Side-chain replacements in a minibinder against RNA polymerase subunit sigma-24

The binder covers a mostly helical surface of RNA polymerase subunit sigma-24 from Candidatus Falkowbacteria, where aromatic and aliphatic side chains lie between acidic patches and a pair of lysines. All structures and effects described here come from comparing computer models, and none is measured.

Target sequence, possibly one domain of the protein: MIKQGSLQEKILISKLNFKNKDAFSAIYDLYLDKIYRFIYFKVPTVAEAEDLTSQVFLKIWQLAITGRIKVGESFQSLIYKVARNLVIDHYRSSARDKNTVSLDEAINVARNETLENKIDAKLELEQVGKKLRKLKNEYREVIIMHFVDDLTIKEIAGILEKKRGNVRVTLHRALKALKEIQ

Starting binder, 65 residues: MTEKEKRRKRFLRMFRFFRREFNRLKEEVKNGKIDVNDPNFWEILDFLLEMQKRLYRQYKKLKKK

The two are predicted to dock like this:
Amino acid sequence: MIKQGSLQEKILISKLNFKNKDAFSAIYDLYLDKIYRFIYFKVPTVAEAEDLTSQVFLKIWQLAITGRIKVGESFQSLIYKVARNLVIDHYRSSARDKNTVSLDEAINVARNETLENKIDAKLELEQVGKKLRKLKNEYREVIIMHFVDDLTIKEIAGILEKKRGNVRVTLHRALKALKEIQ
Amino acid sequence: MTEKEKRRKRFLRMFRFFRREFNRLKEEVKNGKIDVNDPNFWEILDFLLEMQKRLYRQYKKLKKK
């Protein structure tokens, strides 16, 4: 795993800004499953999760070829921010078609749609996923980032552009809300 | 469905996404919407081809049988 601020991360990001496809492949291999998991719980279908995941990596390459990836900042924060923004943009497009539904409301409604190949997705993932889908987006994000993706409070704070204390309070409230869901 | 089968389908669907994006860029060139002298266009085109190759290899590597 690439750690924030590590020499390995800085070397990969430097190579990525020079359009090095091997560096991109390394980043893709390191982040694919994490980004997919992060998006999977935000959207109603596997197809949407896979398409948005692909869009994340396309966007990262687009930023690299224009020199917009800063070496001194956490790449992990950047790629999670990109993923989060693409999900928001995805729902904004849908909300525009559906008239005046709030972004948070649209995200919550879309989560409960049916599944295709889902029965298998799984006993454990489906049970947790059902509860997670009932949480508001803010709470679900911090739970997934902290407990599933093993991000520290500091890293989550950077991704969400919030103070660490705010993240701690949000995580506490998210866990309380999760316990209250049957 | 097993984790192997889910990952295999994920790679195939991602391959199809990059194939669609590649085809969309080709249509935009045909319609005069893309400056083909922009080197960023060629970097994006090369990227879309490389992602298709990589994802298809990953898909084939996780053989169904």

The binder's first helix runs past the target's Asp33, Glu50, Asp51 and Ser54. Its second lies over the target's Phe24, Tyr28, Leu58, Trp61 and Ile65. Each trial makes replacements in the incumbent, the best design so far, and is judged against it.

In trial 1, introducing Arg13Tyr, Phe17Tyr and Leu55Met is predicted to lower binding. Tyr13 still lies against the target's Glu50 but cannot keep arginine's salt bridge to it. Tyr17 extends to the target's Leu58, and Met55 settles against the target's Tyr28. The added packing may not repay the lost charge pair, though the binder's Glu43 also loses a backbone hydrogen bond to the target's Trp61. The starting design stays.

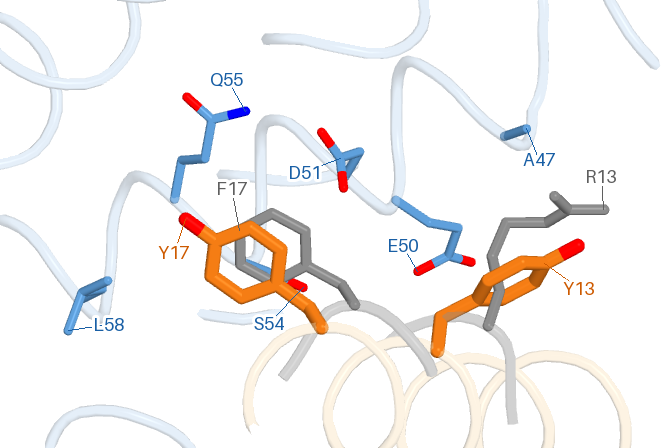
Phe17Tyr and Arg13Tyr beside the target's Glu50, Asp51, Gln55 and Leu58, with old side chains gray, new ones orange and target residues blue. The close-ups each come from a single predicted structure, whose polar contacts are dashed; the description keeps to bonds found in a majority of the models.

Trial 2 checks Val36Lys, Asn40Glu and Phe47Gly in silico, and they look like a large downgrade, with no reliable placement on the target. The binder's Val36 makes no lasting contact, and its Asn40 touches the target's Ile65. Phe47, however, rests on the target's Phe24, Leu58 and Trp61. Glycine strips away that ring and favors a helix poorly, making it the likeliest cause.

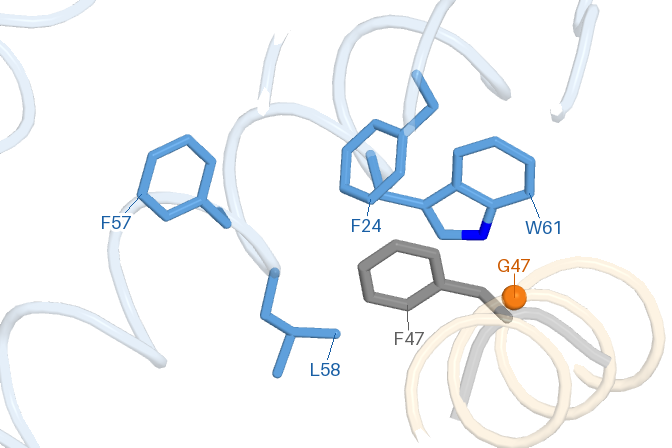
Phe47Gly with the target's Phe24, Phe57, Leu58 and Trp61.

Once Asn40Glu and Arg54Lys are introduced in trial 3, the design becomes a weaker binder in the model. Glu40 still touches the target's Ile65. Lys54 keeps the hydrogen bond to the target's Ser25 and the salt bridge to its Asp29, giving up only some packing on Ser25. Such similar contacts do not explain the decline.

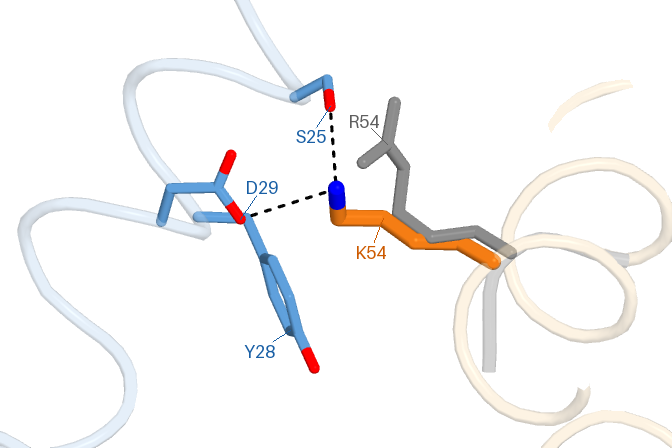
Arg54Lys with the target's Ser25, Tyr28 and Asp29.

If Arg20His and Leu55Lys are engineered in, as in trial 4, the target is expected to find the binder a far looser partner. No dependable complex emerges. Histidine, shorter and mostly neutral, is unlikely to keep Arg20's salt bridge to the target's Asp51. Lysine puts a charge where Leu55 only grazes the target's Tyr28. Either could contribute.

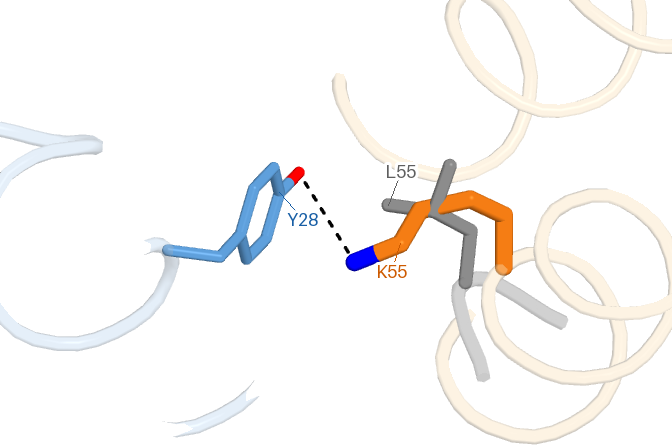
Leu55Lys beside the target's Tyr28.

Following Phe17Trp and Phe47Lys in trial 5, the binder is predicted to bind much less tightly, and its position becomes uncertain. Tryptophan enlarges a ring that lies along the target's Asp51, Ser54 and Gln55. Lysine brings a charge to the target's hydrophobic Phe24, Leu58 and Trp61, which seems the greater mismatch.

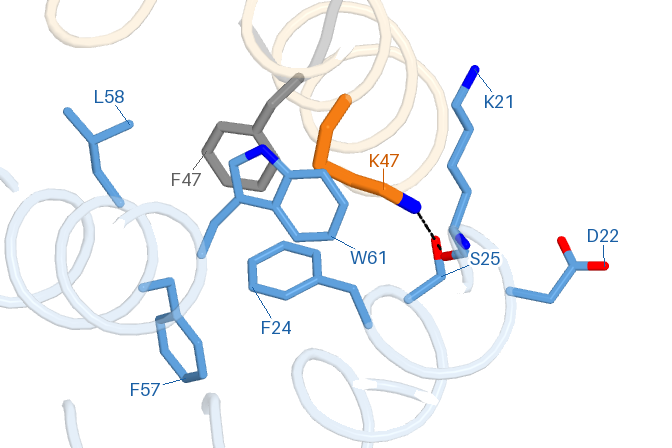
Phe47Lys with the target's Phe24, Phe57, Leu58 and Trp61.

In trial 6, introducing Arg13Tyr and Met14Ile sharply lowers predicted binding and leaves no credible docked structure. The charge that pairs with the target's Glu50 is again removed. Flexible Met14, which reaches the target's Leu32 and Ser54, gives way to a shorter, branched side chain that may fit that space poorly.

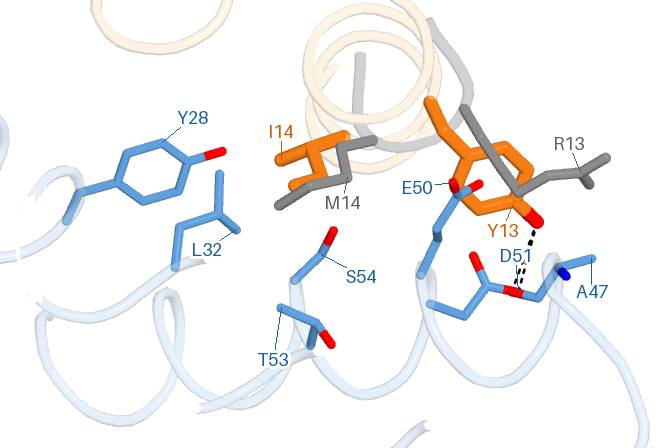
Met14Ile and Arg13Tyr with the target's Leu32, Glu50 and Ser54.

Checked in silico in trial 7, Glu43Asp, Glu50Phe and Arg54Lys look like an upgrade. Asp43 keeps the backbone hydrogen bond to the target's Trp61 and gains a salt bridge to its Lys19, suggesting that the shorter acid is better placed. Phe50 covers the target's Ser25 as well as Lys21, whose long aliphatic stem can support a ring. Lys54 preserves arginine's contacts. No replacement can be credited alone, and all three pass into the new incumbent.

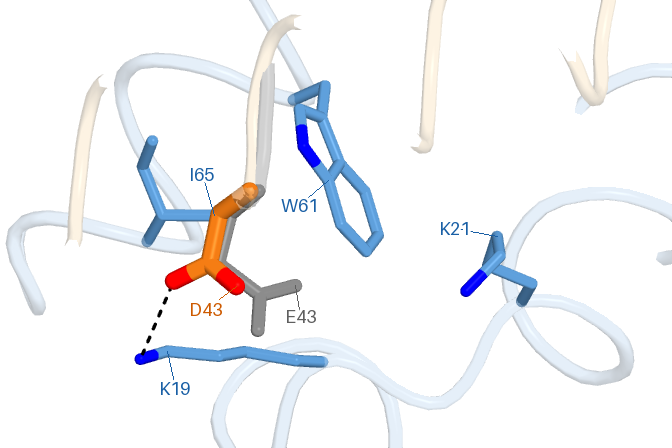
Glu43Asp with the target's Lys19, Lys21, Trp61 and Ile65.

Once trial 8 introduces Ile44Met and Lys54Phe, the modelled binding is weaker. Met44 spreads from the target's Ile65 onto Leu58, Trp61 and Gln62, but the binder's Asn40 and Asp43 lose touch with that isoleucine. Phe54 retains packing while forfeiting the hydrogen bond to the target's Ser25 and the salt bridge to its Asp29. Those polar links may be worth more than the added hydrophobic contact. The incumbent stands.

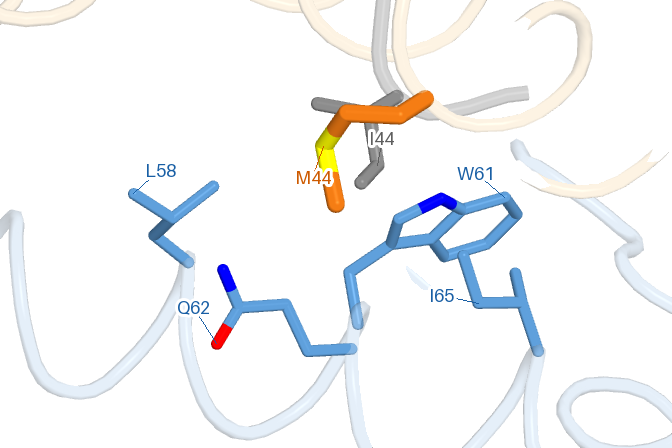
Ile44Met with the target's Leu58, Trp61, Gln62 and Ile65.

If Arg16Lys and Phe17Trp are built in, as in trial 9, the target is predicted to find the binder a tighter partner. Neither residue at binder position 16 holds a lasting contact. Trp17 spans the target's Asp51 in addition to the Ser54, Gln55 and Leu58 that phenylalanine covers in the incumbent. Nearby, the binder's Arg13 gains a salt bridge to that aspartate and a hydrogen bond to the backbone of the target's Ala47. The larger ring probably drives the gain, which also points to Phe47Lys as the problem in trial 5. Both replacements are carried forward.

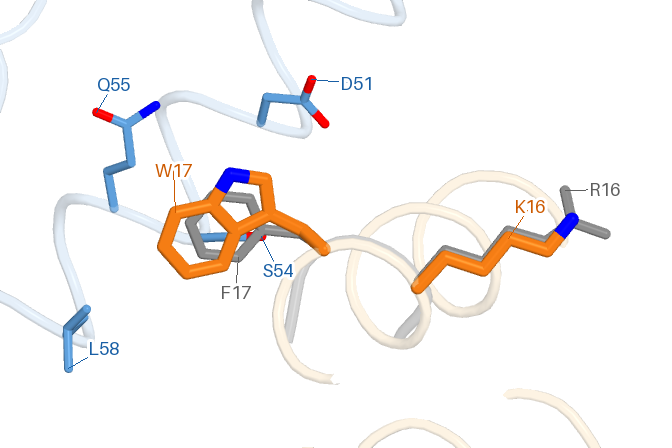
Phe17Trp and Arg16Lys with the target's Asp51, Ser54, Gln55 and Leu58.

Following Arg13Pro, Ile44Phe and Gln58Glu in trial 10, binding is expected to be far weaker, with no settled binding mode. Proline removes Arg13's links to the target's Ala47, Glu50 and Asp51 and is liable to distort the first helix. Phe44 may also crowd the target's Gln62 and Ile65, while Glu58 charges a side chain that hydrogen-bonds to the target's Tyr28.

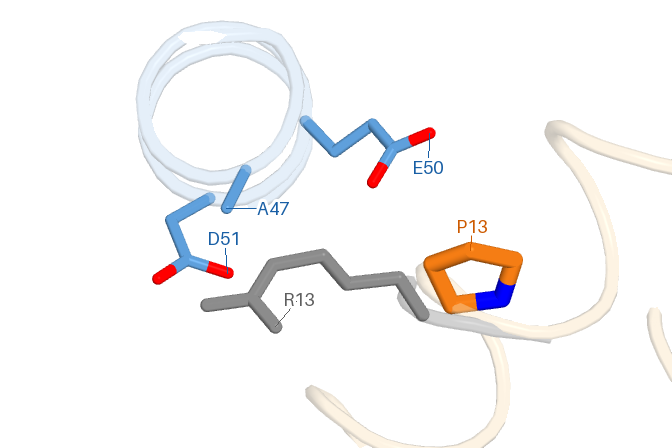
Arg13Pro with the target's Ala47, Glu50 and Asp51.

In trial 11, introducing Arg13Tyr, Phe47Tyr and Gln58Arg is predicted to lower binding greatly, and the model cannot place the binder with assurance. Tyr13 lacks arginine's charge, and Arg58 may be too long to keep the hydrogen bond to the target's Tyr28. Tyr47 adds a hydroxyl among the target's Phe24, Phe57, Leu58 and Trp61, where it could lack a partner. Its own cost cannot be separated from the others.

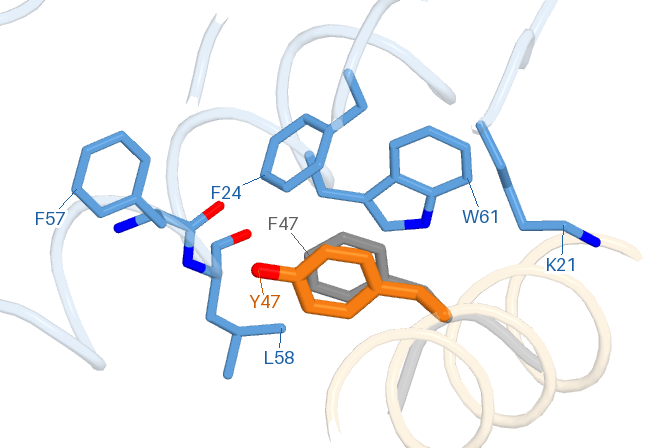
Phe47Tyr with the target's Phe24, Phe57, Leu58 and Trp61.

Trial 12 checks Arg10Asp and Asp43Gln in silico, and they look like a severe downgrade. Asp10 loses the salt bridge to the target's Asp33 and sets a negative charge near the target's Glu50. The binder's Arg13 also lets go of the target's Ala47 and Asp51. Neutral Gln43 keeps its packing and backbone hydrogen bond but loses the salt bridge to the target's Lys19. Charge matching appears to suffer on both helices.

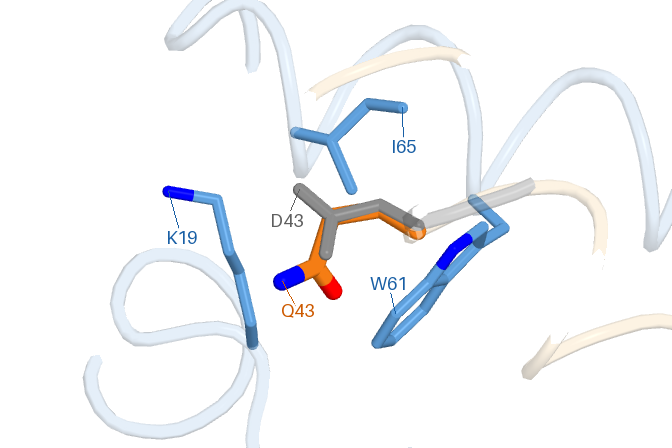
Asp43Gln with the target's Lys19, Trp61 and Ile65.

Once Arg10Lys, Arg20Lys and Phe50Met are introduced in trial 13, the design becomes a weaker predicted binder. Lys10 reproduces arginine's contacts, but Lys20 no longer holds the target's Asp51. Met50 touches the target's Lys21 and Phe24, yet offers no flat ring. The changes at binder positions 20 and 50 are the more plausible causes, and the incumbent is unchanged.

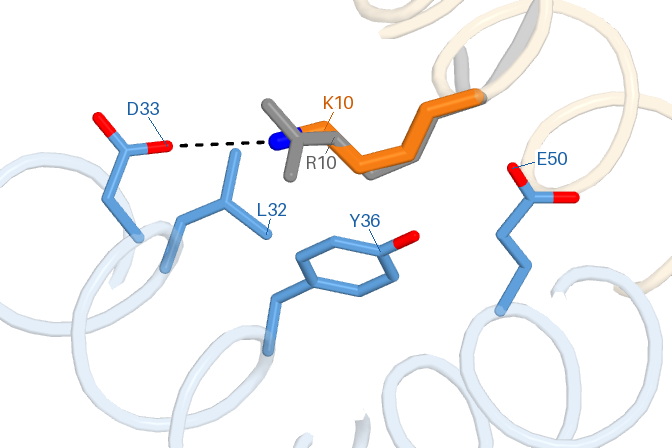
Arg10Lys with the target's Leu32, Asp33, Tyr36 and Glu50.

If Arg10Met and Arg24Lys are engineered in, as in trial 14, the target is expected to find the binder a tighter partner. Binder position 24 has no persistent contact before or after. Met10 keeps the packing on the target's Tyr36 and Glu50 but drops the salt bridge to Asp33. The binder's Arg13 and Arg20 also lose salt bridges, to the target's Glu50 and Asp51 respectively. These contacts do not explain the gain, although an uncharged chain may sit more comfortably against the tyrosine. This variant becomes the incumbent.

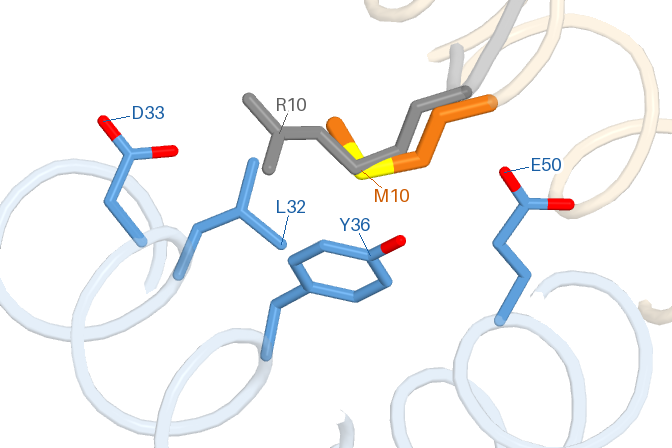
Arg10Met with the target's Leu32, Asp33, Tyr36 and Glu50.

Following Lys6Glu, Ile44Val and Phe50Leu in trial 15, the binder is modelled to bind less tightly. Glu6 turns a salt bridge with the target's Asp120 into a meeting of like charges. The smaller Val44 only brushes the target's Ile65, and Leu50 keeps the target's Lys21 but loses Ser25. The binder's Arg13 also shifts from the target's Ala47 and Asp51 to a salt bridge with Glu50. Repulsion and thinner packing could both contribute.

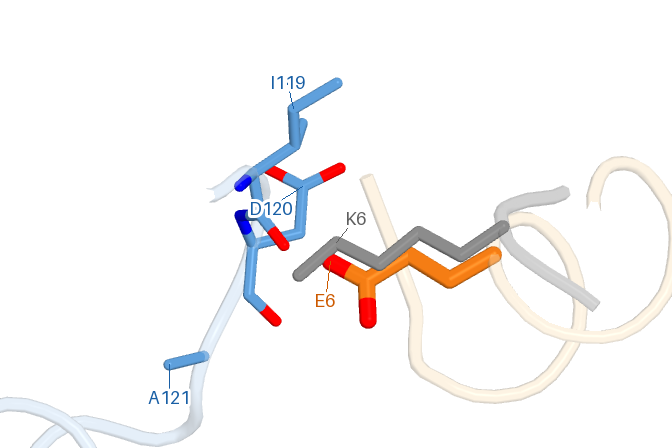
Lys6Glu with the target's Ile119, Asp120 and Ala121.

In trial 16, introducing Asp43Thr, Asp46Asn and Phe47Arg is predicted to lower binding drastically, leaving no trustworthy arrangement of the two chains. The first two replacements remove the acids that pair with the target's Lys19 and Lys21. Arg47 then puts a positive charge on the hydrophobic patch beside those lysines, probably compounding the loss.

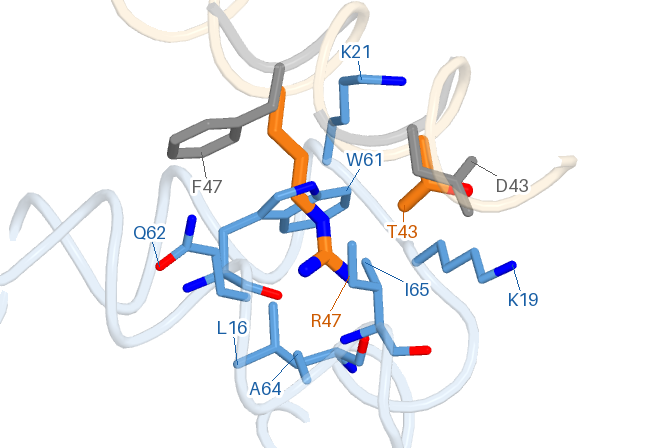
Phe47Arg and Asp43Thr, laid onto the earlier design's pose, with the target's Lys19, Lys21, Trp61 and Ile65.

Checked in silico in trial 17, Met10Arg and Val29Gly look like a downgrade. Arg10 restores the salt bridge to the target's Asp33, and the binder's Arg13 regains its own with the target's Glu50. The result agrees with a preference for methionine at binder position 10, but Gly29, although it has no stable target contact, could weaken the first helix. The incumbent is retained.

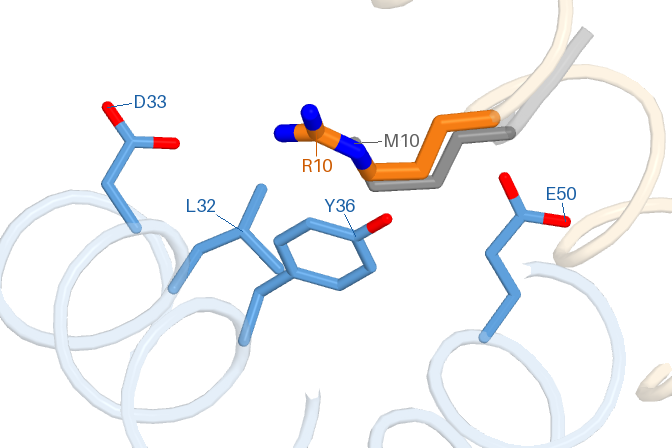
Met10Arg with the target's Leu32, Asp33, Tyr36 and Glu50.

The best design overall is that of trial 14, carrying Arg10Met, Arg16Lys, Phe17Trp, Arg24Lys, Glu43Asp, Glu50Phe and Arg54Lys. Its interface is modelled with confidence, and its predicted binding is far better than the starting design's.

Final binder: MTEKEKRRKMFLRMFKWFRREFNKLKEEVKNGKIDVNDPNFWDILDFLLFMQKKLYRQYKKLKKK

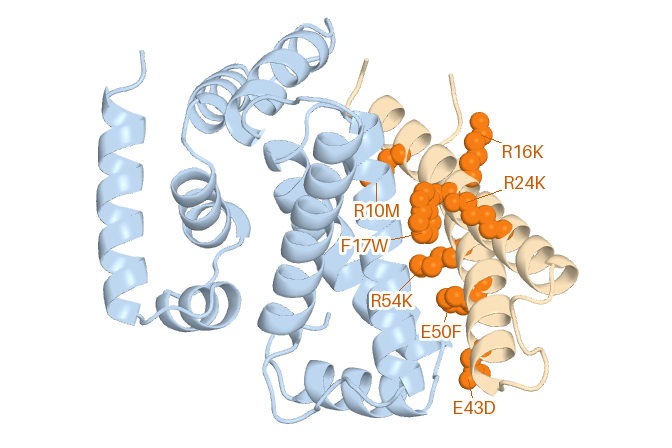
The final complex, with the target pale blue, the binder pale orange and side chains that differ from the start as orange spheres.

Because every trial combines replacements, the preferences at single positions are inferences. On the binder's second helix, the predictions favor Phe47 against the target's Phe24, Phe57, Leu58 and Trp61, since every variant that replaces it fares far worse. Around it they favor Ile44 on the target's Ile65, acids at binder positions 43 and 46 facing the target's Lys19 and Lys21, and a ring at position 50 over that second lysine. Binder position 54 suits a positive hydrogen-bond donor for the target's Ser25 and Asp29, with the binder's Met51 and Gln58 flanking the target's Tyr28.

On the first helix, the predictions favor Trp17 across the target's Asp51 to Leu58, Arg13 by the target's Ala47 and Asp51, and Met14 reaching the target's Leu32 and Ser54. Positive side chains at binder positions 6 and 7 complement the target's Asp120 and Asp33, while position 10 appears to do better with methionine on the target's Tyr36. The models argue against acids at binder positions 6 and 10, charge or a cavity at position 47, and glycine or proline within the helices. Extra contacts, salt bridges included, do not by themselves make a better predicted binder.